# A nanobody interface on a Nocardia DUF6221 protein

The target was a DUF6221 family protein from Nocardia otitidiscaviarum. Its site combined an exposed strand, bearing a tyrosine among charged residues, with neighbouring loops and helices.

Target sequence: MTDDIVRFIRDRVAEDEQLAGDTTPGPWDVYDRGHLVRIVGGELGAHVAEWDQSQLPDSLRFLSDAPDVQHILANDPDAVMRRCAMIRAMMRHAEAARVVDDLADYDRGTTAYDGQKIDDVMYRDIAAYWSTHPDYREEWKP

Starting nanobody: EVQLVESGGGVVQPGGSLRLSCVASRIPFGFYGMAWYRQTPGNQRDWLATILRLGVADYADSVKGRFTVSRDNAKNTVYLQMNSLRPEDTALYYCRDNLYGYWGQGTLVTVSS

Predicted structure:
Amino acid sequence: MTDDIVRFIRDRVAEDEQLAGDTTPGPWDVYDRGHLVRIVGGELGAHVAEWDQSQLPDSLRFLSDAPDVQHILANDPDAVMRRCAMIRAMMRHAEAARVVDDLADYDRGTTAYDGQKIDDVMYRDIAAYWSTHPDYREEWKP
Amino acid sequence: EVQLVESGGGVVQPGGSLRLSCVASRIPFGFYGMAWYRQTPGNQRDWLATILRLGVADYADSVKGRFTVSRDNAKNTVYLQMNSLRPEDTALYYCRDNLYGYWGQGTLVTVSS
């Protein structure tokens, strides 16, 4: 149970870190060039994505500030690596919280989460980020 | 709110040079990619040059070799050095923030004898 959900989270984080390391380096950047919108990355400005809108009517064209473009930029490899580092830190905190809970249960004290272990609550919250993953289990739902 | 302020426009003879500046204020996450455009009456704004956050630059064919874009991130400023100016370079020149899409008010460049 706990080992399965912890392994699931670690596997998902490792996959995201691997993909971020294999993509065009961040930071990603964007610009308009006529009817083109380009996303580039790294010190050499390598092309990541490009939209050629030359054949679209003006009403369907967008510029570099369009929400879809900004969303892509907000999730570049550097942002993914920062998120993964945050999740790994939260996993370390969850491990530490188990020791505190075990001491409280030993003393016949109440738990802070309606009878749930603090680390189990934290793991379920983290794993829910991947709730659409095929290896996600419904029993982990917070 | 982000403000972009262009300066450095003026009247110059053909073959002359000008340097435009664009100072950005209140950009919350530092200085991102910036671009220069120009506009003549009755026409859309034409993209001229972009300088990316790490200093990579790209230029429209019409100005490549004559214009140079540069940036000073410590001053939140982007420059456009315009050399070998021609009468067809007469326009209102704008800077634009590529990420948020803010525009400055423009600075007028007139190239005439």
């Amino acid at each position: 149970m706990t080992d399965d959900i912890v392994r699931f989270i670690r596997d998902r984080v490792a996959e995201d870190e691997q993909l971020a390391g294999d993509t065009t380096p961040g930071p990603w950047d964007v610009y308009d060039r006529g009817h083109l919108v380009r996303i580039v990355g790294g010190e050499l400005g390598a092309h990541v994505a490009e939209w050629d809108q030359s054949q679209l009517p003006d009403s369907l064209r967008f510029l570099s500030d369009a929400p879809d473009v900004q969303h892509i930029l907000a999730n570049d490899p550097d942002a993914v690596m920062r998120r993964c580092a945050m999740i790994r830190a939260m996993m370390r905190h969850a491990e530490a919280a188990r020791v505190v809970d075990d001491l409280a249960d030993y003393d016949r004290g109440t738990t802070a989460y309606d009878g749930q272990k603090i680390d189990d609550v934290m793991y379920r919250d983290i794993a829910a980020y991947w709730s659409t993953h095929p290896d996600y289990r419904e029993e982990w739902k917070p | 709110e982000v403000q972009l302020v262009e300066s450095g426009g003026g009247v110059v003879q053909p073959g002359g040079s000008l340097r435009l500046s664009c100072v950005a204020s209140r950009i919350p996450f530092g200085f991102y990619g910036m671009a220069w455009y120009r506009q003549t009456p009755g026409n859309q704004r034409d993209w001229l040059a972009t300088i990316l956050r790490l200093g990579v630059a790209d230029y429209a064919d019409s100005v490549k070799g004559r214009f140079t874009v540069s940036r000073d991130n410590a001053k939140n400023t982007v420059y456009l050095q315009m050399n070998s100016l021609r009468p067809e370079d007469t326009a209102l020149y704008y800077c634009r923030d590529n990420l948020y899409g803010y525009w400055g008010q423009g600075t007028l460049v007139t190239v005439s004898s």

All structures and binding outcomes here came from prediction, not measurement. Residues are numbered sequentially along each chain, without an antibody numbering scheme.

In the starting model, the binder's framework residue Trp47 and CDR2 residues Thr50, Leu52 and Asp58 surrounded target Tyr31. The binder's CDR3 reached from that strand to target Ser64, Asp65 and Gln70. This design served as the current lead until another surpassed it.

## CDR3 and the flanks of CDR2

Round 1, T50L/L54E/R96L/G101T, produced a large predicted loss, and no reliable complex could be modelled. Binder Arg96 had formed salt bridges with target Asp32 and Asp65, hydrogen-bonded to Ser64 and rested against Leu63. Leucine cannot supply those polar interactions, which makes R96L a plausible cause, although the other three mutations could have contributed.

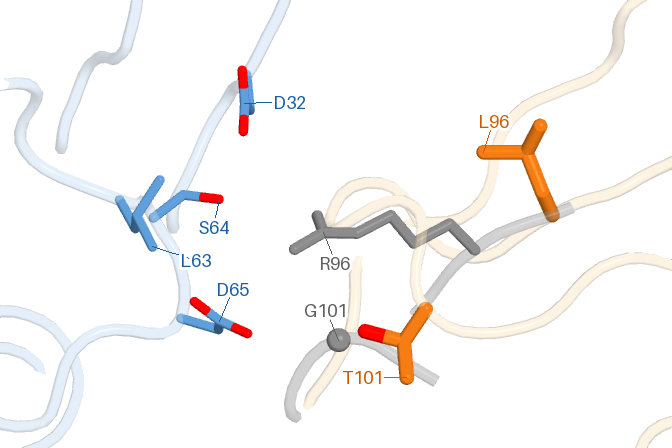
R96L and G101T near target Asp32, Leu63, Ser64 and Asp65, with old side chains gray, new ones orange and target residues blue. Here and below, any dashes link polar atoms that lie close in one sampled model; the text counts only contacts that most of the models share.

In round 2, L99N in CDR3 was predicted to be beneficial and entered the current lead. Both residues hydrogen-bonded to target Gln70 through their backbone, while elsewhere binder Val56 gained contact with target Gly45. A small amide may suit this polar patch better than leucine, though the contacts did not establish why.

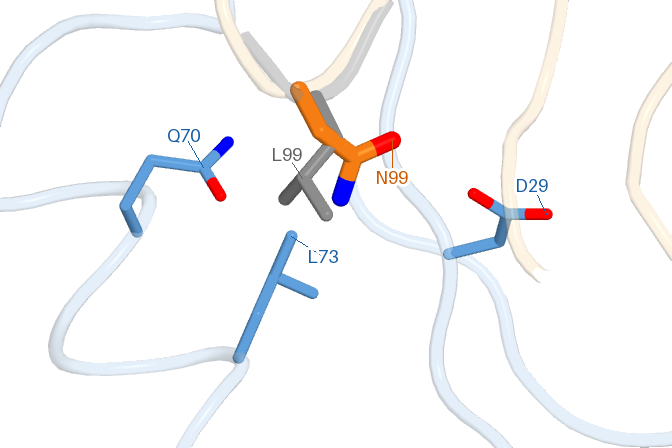
L99N beside target Asp29, Gln70 and Leu73.

Round 3 tried L54N in CDR2, which was predicted to be neutral and was not kept. Leucine had lain against target Pro27, Gly42 and Glu43, whereas asparagine only grazed the latter two. Binder Arg53 and Val56 also lost packing, suggesting that these peripheral contacts contributed little.

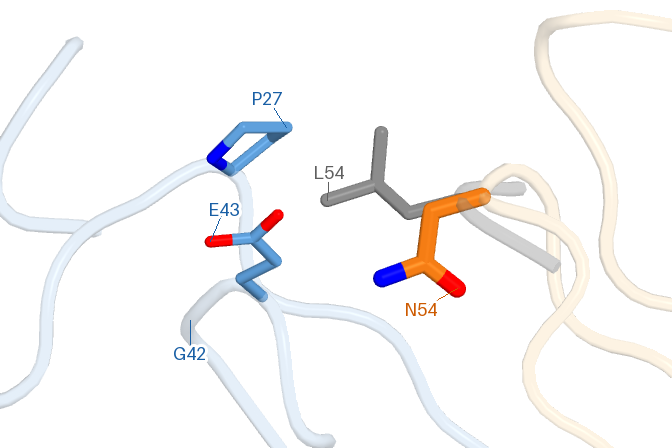
L54N with target Pro27, Gly42 and Glu43.

Y59D/Y100E, in round 4, gave a predicted gain, and both mutations were carried forward. Binder position 59 kept its backbone hydrogen bond to target Arg33, position 100 still only skimmed target Asp65, and binder Arg53 lost a hydrogen bond to the backbone of target Trp28. These contacts did not explain the gain, and neither mutation could be credited alone.

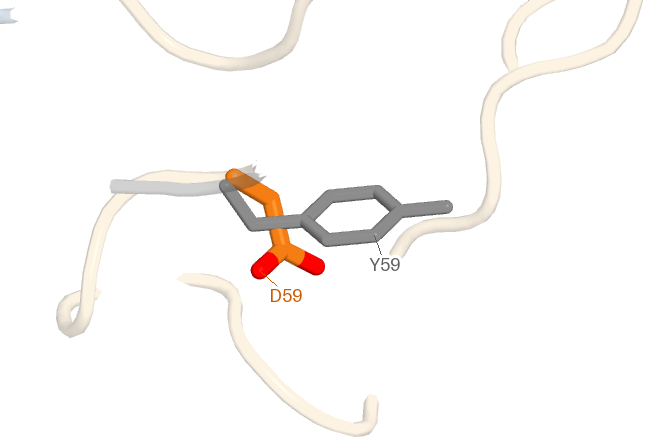
Y59D, with no target residue near enough to be drawn.

For D59Y/N98S in round 5, the predicted effect was strongly negative. Binder Asn98 had hydrogen-bonded to the backbone of target Val30 and nestled against Val30 and Tyr31; serine retained only the backbone bond to target Ser64. It was probably too short to reach the strand. However, D59Y also undid part of round 4, and binder Asp61 lost a salt bridge to target Arg33.

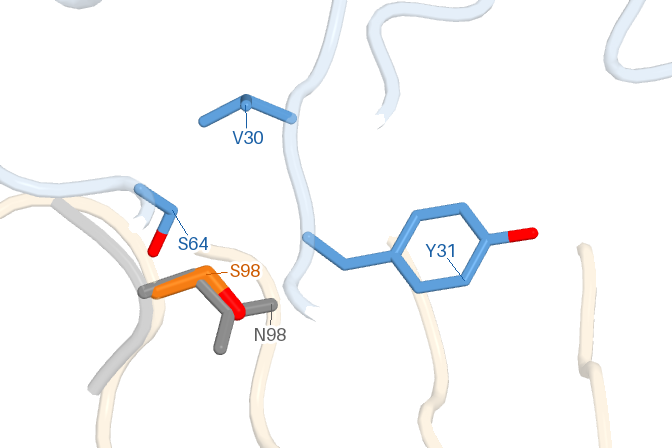
N98S alongside target Val30, Tyr31 and Ser64.

## Around the target's Tyr31 strand

Round 6, G33S/V56I, yielded a poorer predicted binder. Ser33 in CDR1 added a hydrogen bond to the backbone of target Val30, and binder position 56 shifted its contact from target Gly45 to Leu44. Meanwhile, binder Trp47, Leu54 and Asp58 lost packing against target Tyr31, Gly42 and Arg33, respectively. The added bulk may have disturbed the surrounding fit.

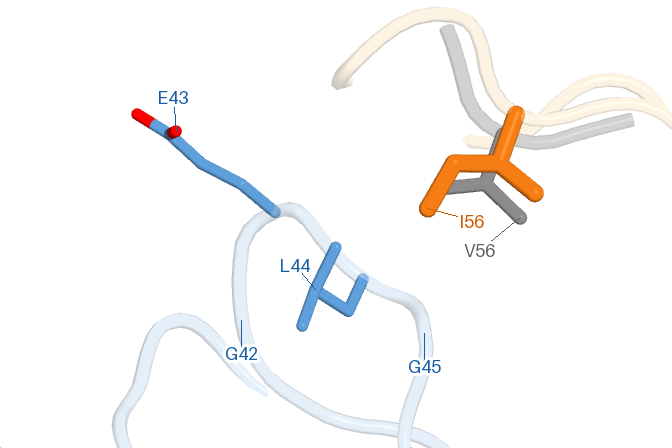
V56I near target Gly42, Glu43, Leu44 and Gly45.

T50F alone was predicted to be neutral in round 7, leaving the current lead unchanged. Phenylalanine met target Tyr31 as threonine had, but binder Trp47 lost contact with that ring, and binder Leu54 and Val56 shed peripheral contacts. The larger side chain appeared to trade one set of contacts for another.

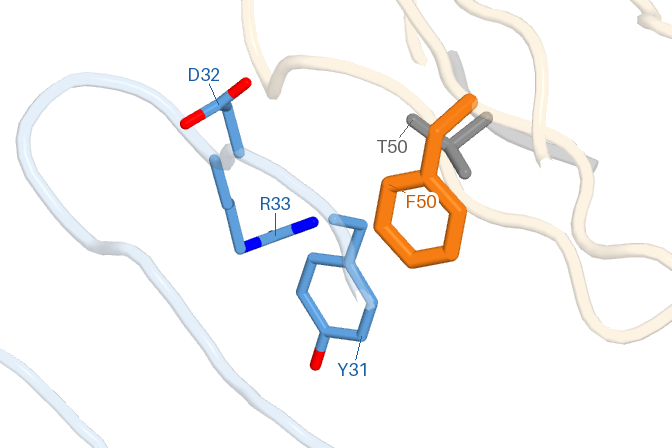
T50F with target Tyr31, Asp32 and Arg33.

Round 8 paired T50I/L52I and was predicted to be strongly deleterious. Both original residues had touched target Tyr31, with binder Leu52 also reaching target Asp29, but the mutant could not be placed with confidence. Isoleucine branches closer to the backbone than leucine and is bulkier than threonine, so the pair may have fitted poorly against the strand.

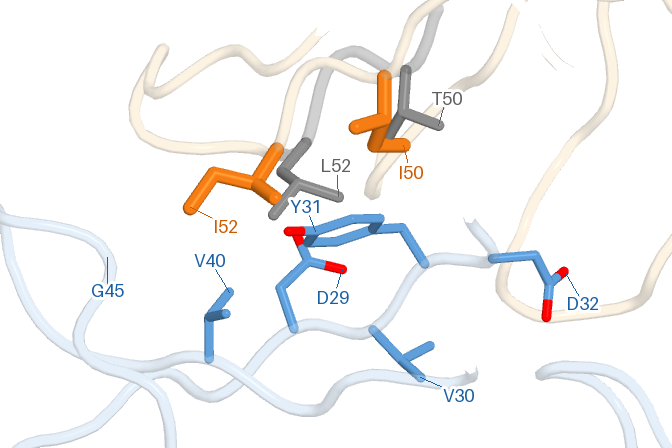
T50I and L52I among target Asp29, Val30, Tyr31, Asp32, Val40 and Gly45.

## The strand and the patch around target Gln70

In round 9, L52A/N99R brought a large predicted loss, again without a dependable bound model. Alanine removed most of the side chain that had covered target Asp29 and Tyr31. Arginine added length and charge where binder Asn99 had only brushed target Asp65, Gln70 and Leu73 in the current lead. Either change could have been responsible.

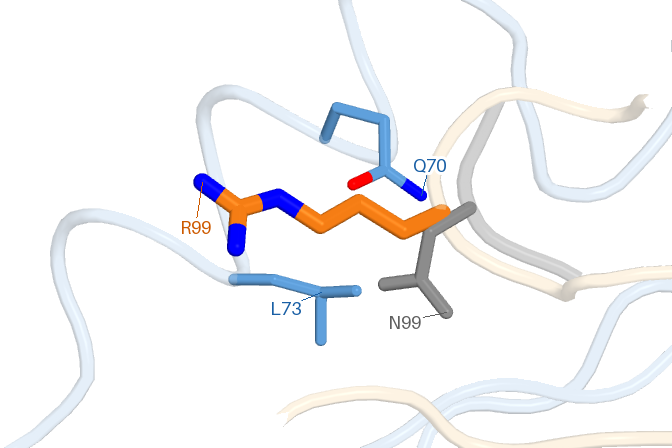
N99R beside target Gln70 and Leu73.

Round 10, L52I/D59N/N99Q/E100F, made a much poorer predicted binder. Binder Ile52 kept leucine's partners and added target Val40, Gln99 in CDR3 made a backbone hydrogen bond to target Gln70, and binder positions 59 and 100 retained their contacts. None of this accounted for the loss, although both acidic residues from round 4 had been removed.

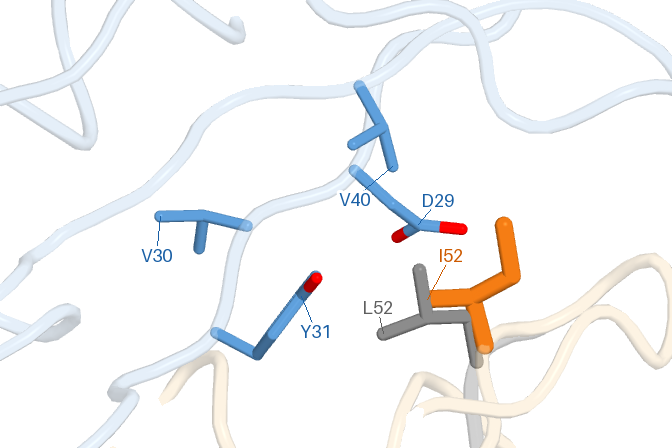
L52I with target Asp29, Val30, Tyr31 and Val40.

The predicted effect of N99H in round 11 was negative. Where asparagine had made only glancing contacts, histidine hydrogen-bonded to target Asp29 and, through its backbone, to Gln70. Binder Arg53 gained bonds to target Trp28 and Asp29, while binder Asp58 lost packing against target Arg33. Polar groups must shed water to pair up, which may be why the extra bonds brought no advantage.

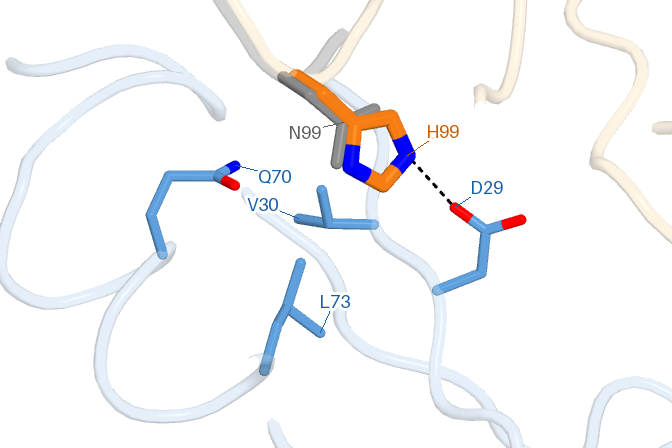
N99H near target Asp29, Val30, Gln70 and Leu73.

## CDR1 and the CDR2 face

Round 12 combined F31L/T50F/L54N/D59S into a better predicted binder, which became the current lead. Binder position 31 had no persistent target contact before or after, and Phe50 took over threonine's contact with target Tyr31. Binder Asn54 let go of target Pro27, Gly42 and Glu43, and binder Ser59 lacked the earlier backbone bond to target Arg33. Target Tyr31 also lost its packing with binder Trp47 and its hydrogen bond with binder Asp58.

The sparser contacts offered no clear explanation. T50F and L54N had each been neutral in earlier backgrounds, so the gain may have come from the other mutations or from the combination.

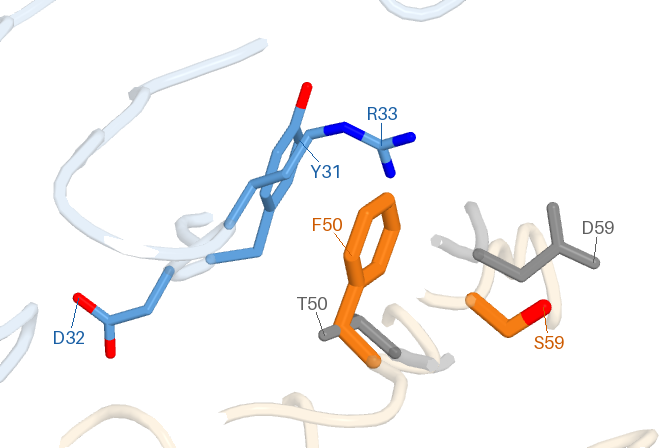
T50F and D59S alongside target Tyr31, Asp32 and Arg33.

## The CDR3 loop and its CDR2 neighbours

S59I/N99K was predicted to be deleterious in round 13. Binder position 59 stayed at the fringe of target Arg33. Lysine leaned against target Gln70 without asparagine's backbone hydrogen bond, and adjacent binder Asn98 lost packing against target Val30. The long side chain may have shifted CDR3, though it was not tested alone.

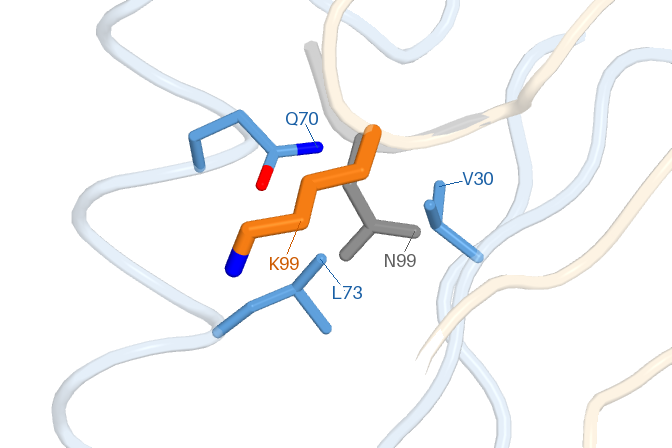
N99K with target Val30, Gln70 and Leu73.

Round 14, the reversion N99L, caused a large predicted loss. Asparagine had made a backbone hydrogen bond to target Gln70, whereas the leucine variant had no trustworthy bound arrangement. Together with rounds 2 and 11, this isolated a preference for asparagine. Because leucine and histidine had both made that backbone bond in earlier models, side-chain size, polarity or loop shape probably mattered more.

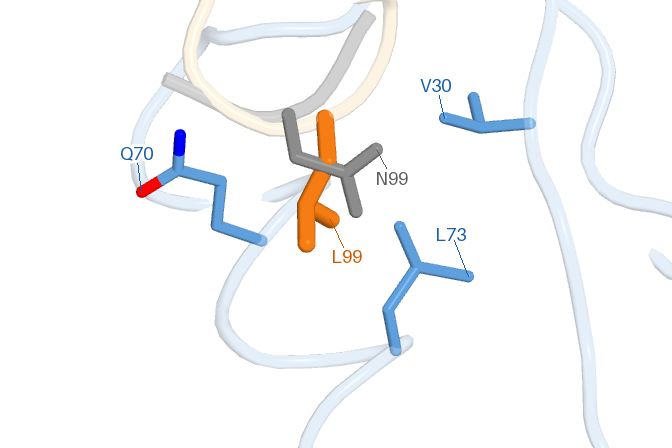
N99L beside target Val30, Gln70 and Leu73.

With L52F/N99D in round 15, the predicted effect was strongly negative, and no convincing complex emerged. Phenylalanine may have crowded the space that leucine filled against target Asp29 and Tyr31. Aspartate preserved asparagine's size next to target Gln70 but brought a negative charge near target Asp29 and Asp65. The two effects could not be separated.

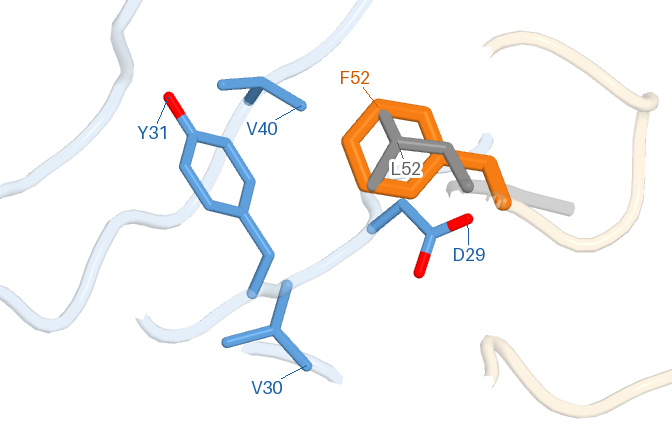
L52F near target Asp29, Val30, Tyr31 and Val40.

Round 16, N99L/G101E, gave a far poorer predicted binder whose position on the target was uncertain. Binder Gly101 had lain just within reach of target Asp65, so glutamate might have been repelled. However, replacing the asparagine next to target Gln70 with leucine had already caused a large loss alone, leaving the effect of G101E unknown.

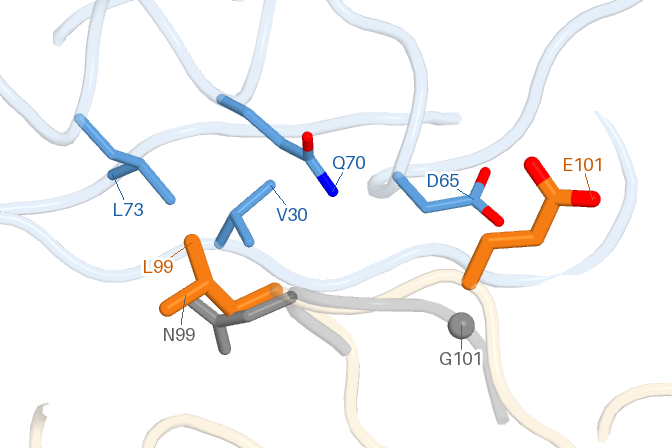
N99L and G101E with target Val30, Asp65, Gln70 and Leu73.

## The whole interface

The best design came from round 12. It carried F31L/T50F/L54N/Y59S/L99N/Y100E relative to the start and was a far better predicted binder, with a confidently modelled interface.

Final nanobody: EVQLVESGGGVVQPGGSLRLSCVASRIPFGLYGMAWYRQTPGNQRDWLAFILRNGVADSADSVKGRFTVSRDNAKNTVYLQMNSLRPEDTALYYCRDNNEGYWGQGTLVTVSS

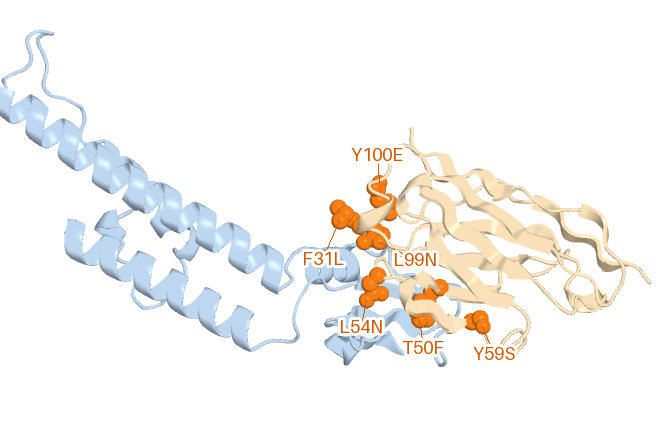
The final complex, with the target pale blue, the binder pale orange and side chains that differ from the start as orange spheres.

The predictions favored a polar CDR3: Arg96 to pair with target Asp32 and Asp65, Asn98 to reach the backbone of target Val30, and a compact, uncharged Asn99 beside target Gln70. Evidence was strongest for position 99, since the other two were only mutated in combinations.

Along the strand, the favored binder held Leu52 against target Asp29 and Tyr31, with threonine or phenylalanine at position 50 also meeting the ring. Binder Trp47, Arg53 and Asp58 bonded to target Asp32, Asp29 and Arg33, respectively, and binder Gln44 to target Asp58, though none was varied. Packing from binder position 54 appeared dispensable.

The predictions argued against replacing binder Leu52, as every combination that did so fared much worse. They also counselled against removing the binder's charge at 96, shortening its side chain at 98, or placing a larger, hydrophobic or charged residue at 99. Added hydrogen bonds often accompanied predicted losses, so preserving the fit of these central residues looked more valuable than collecting new contacts.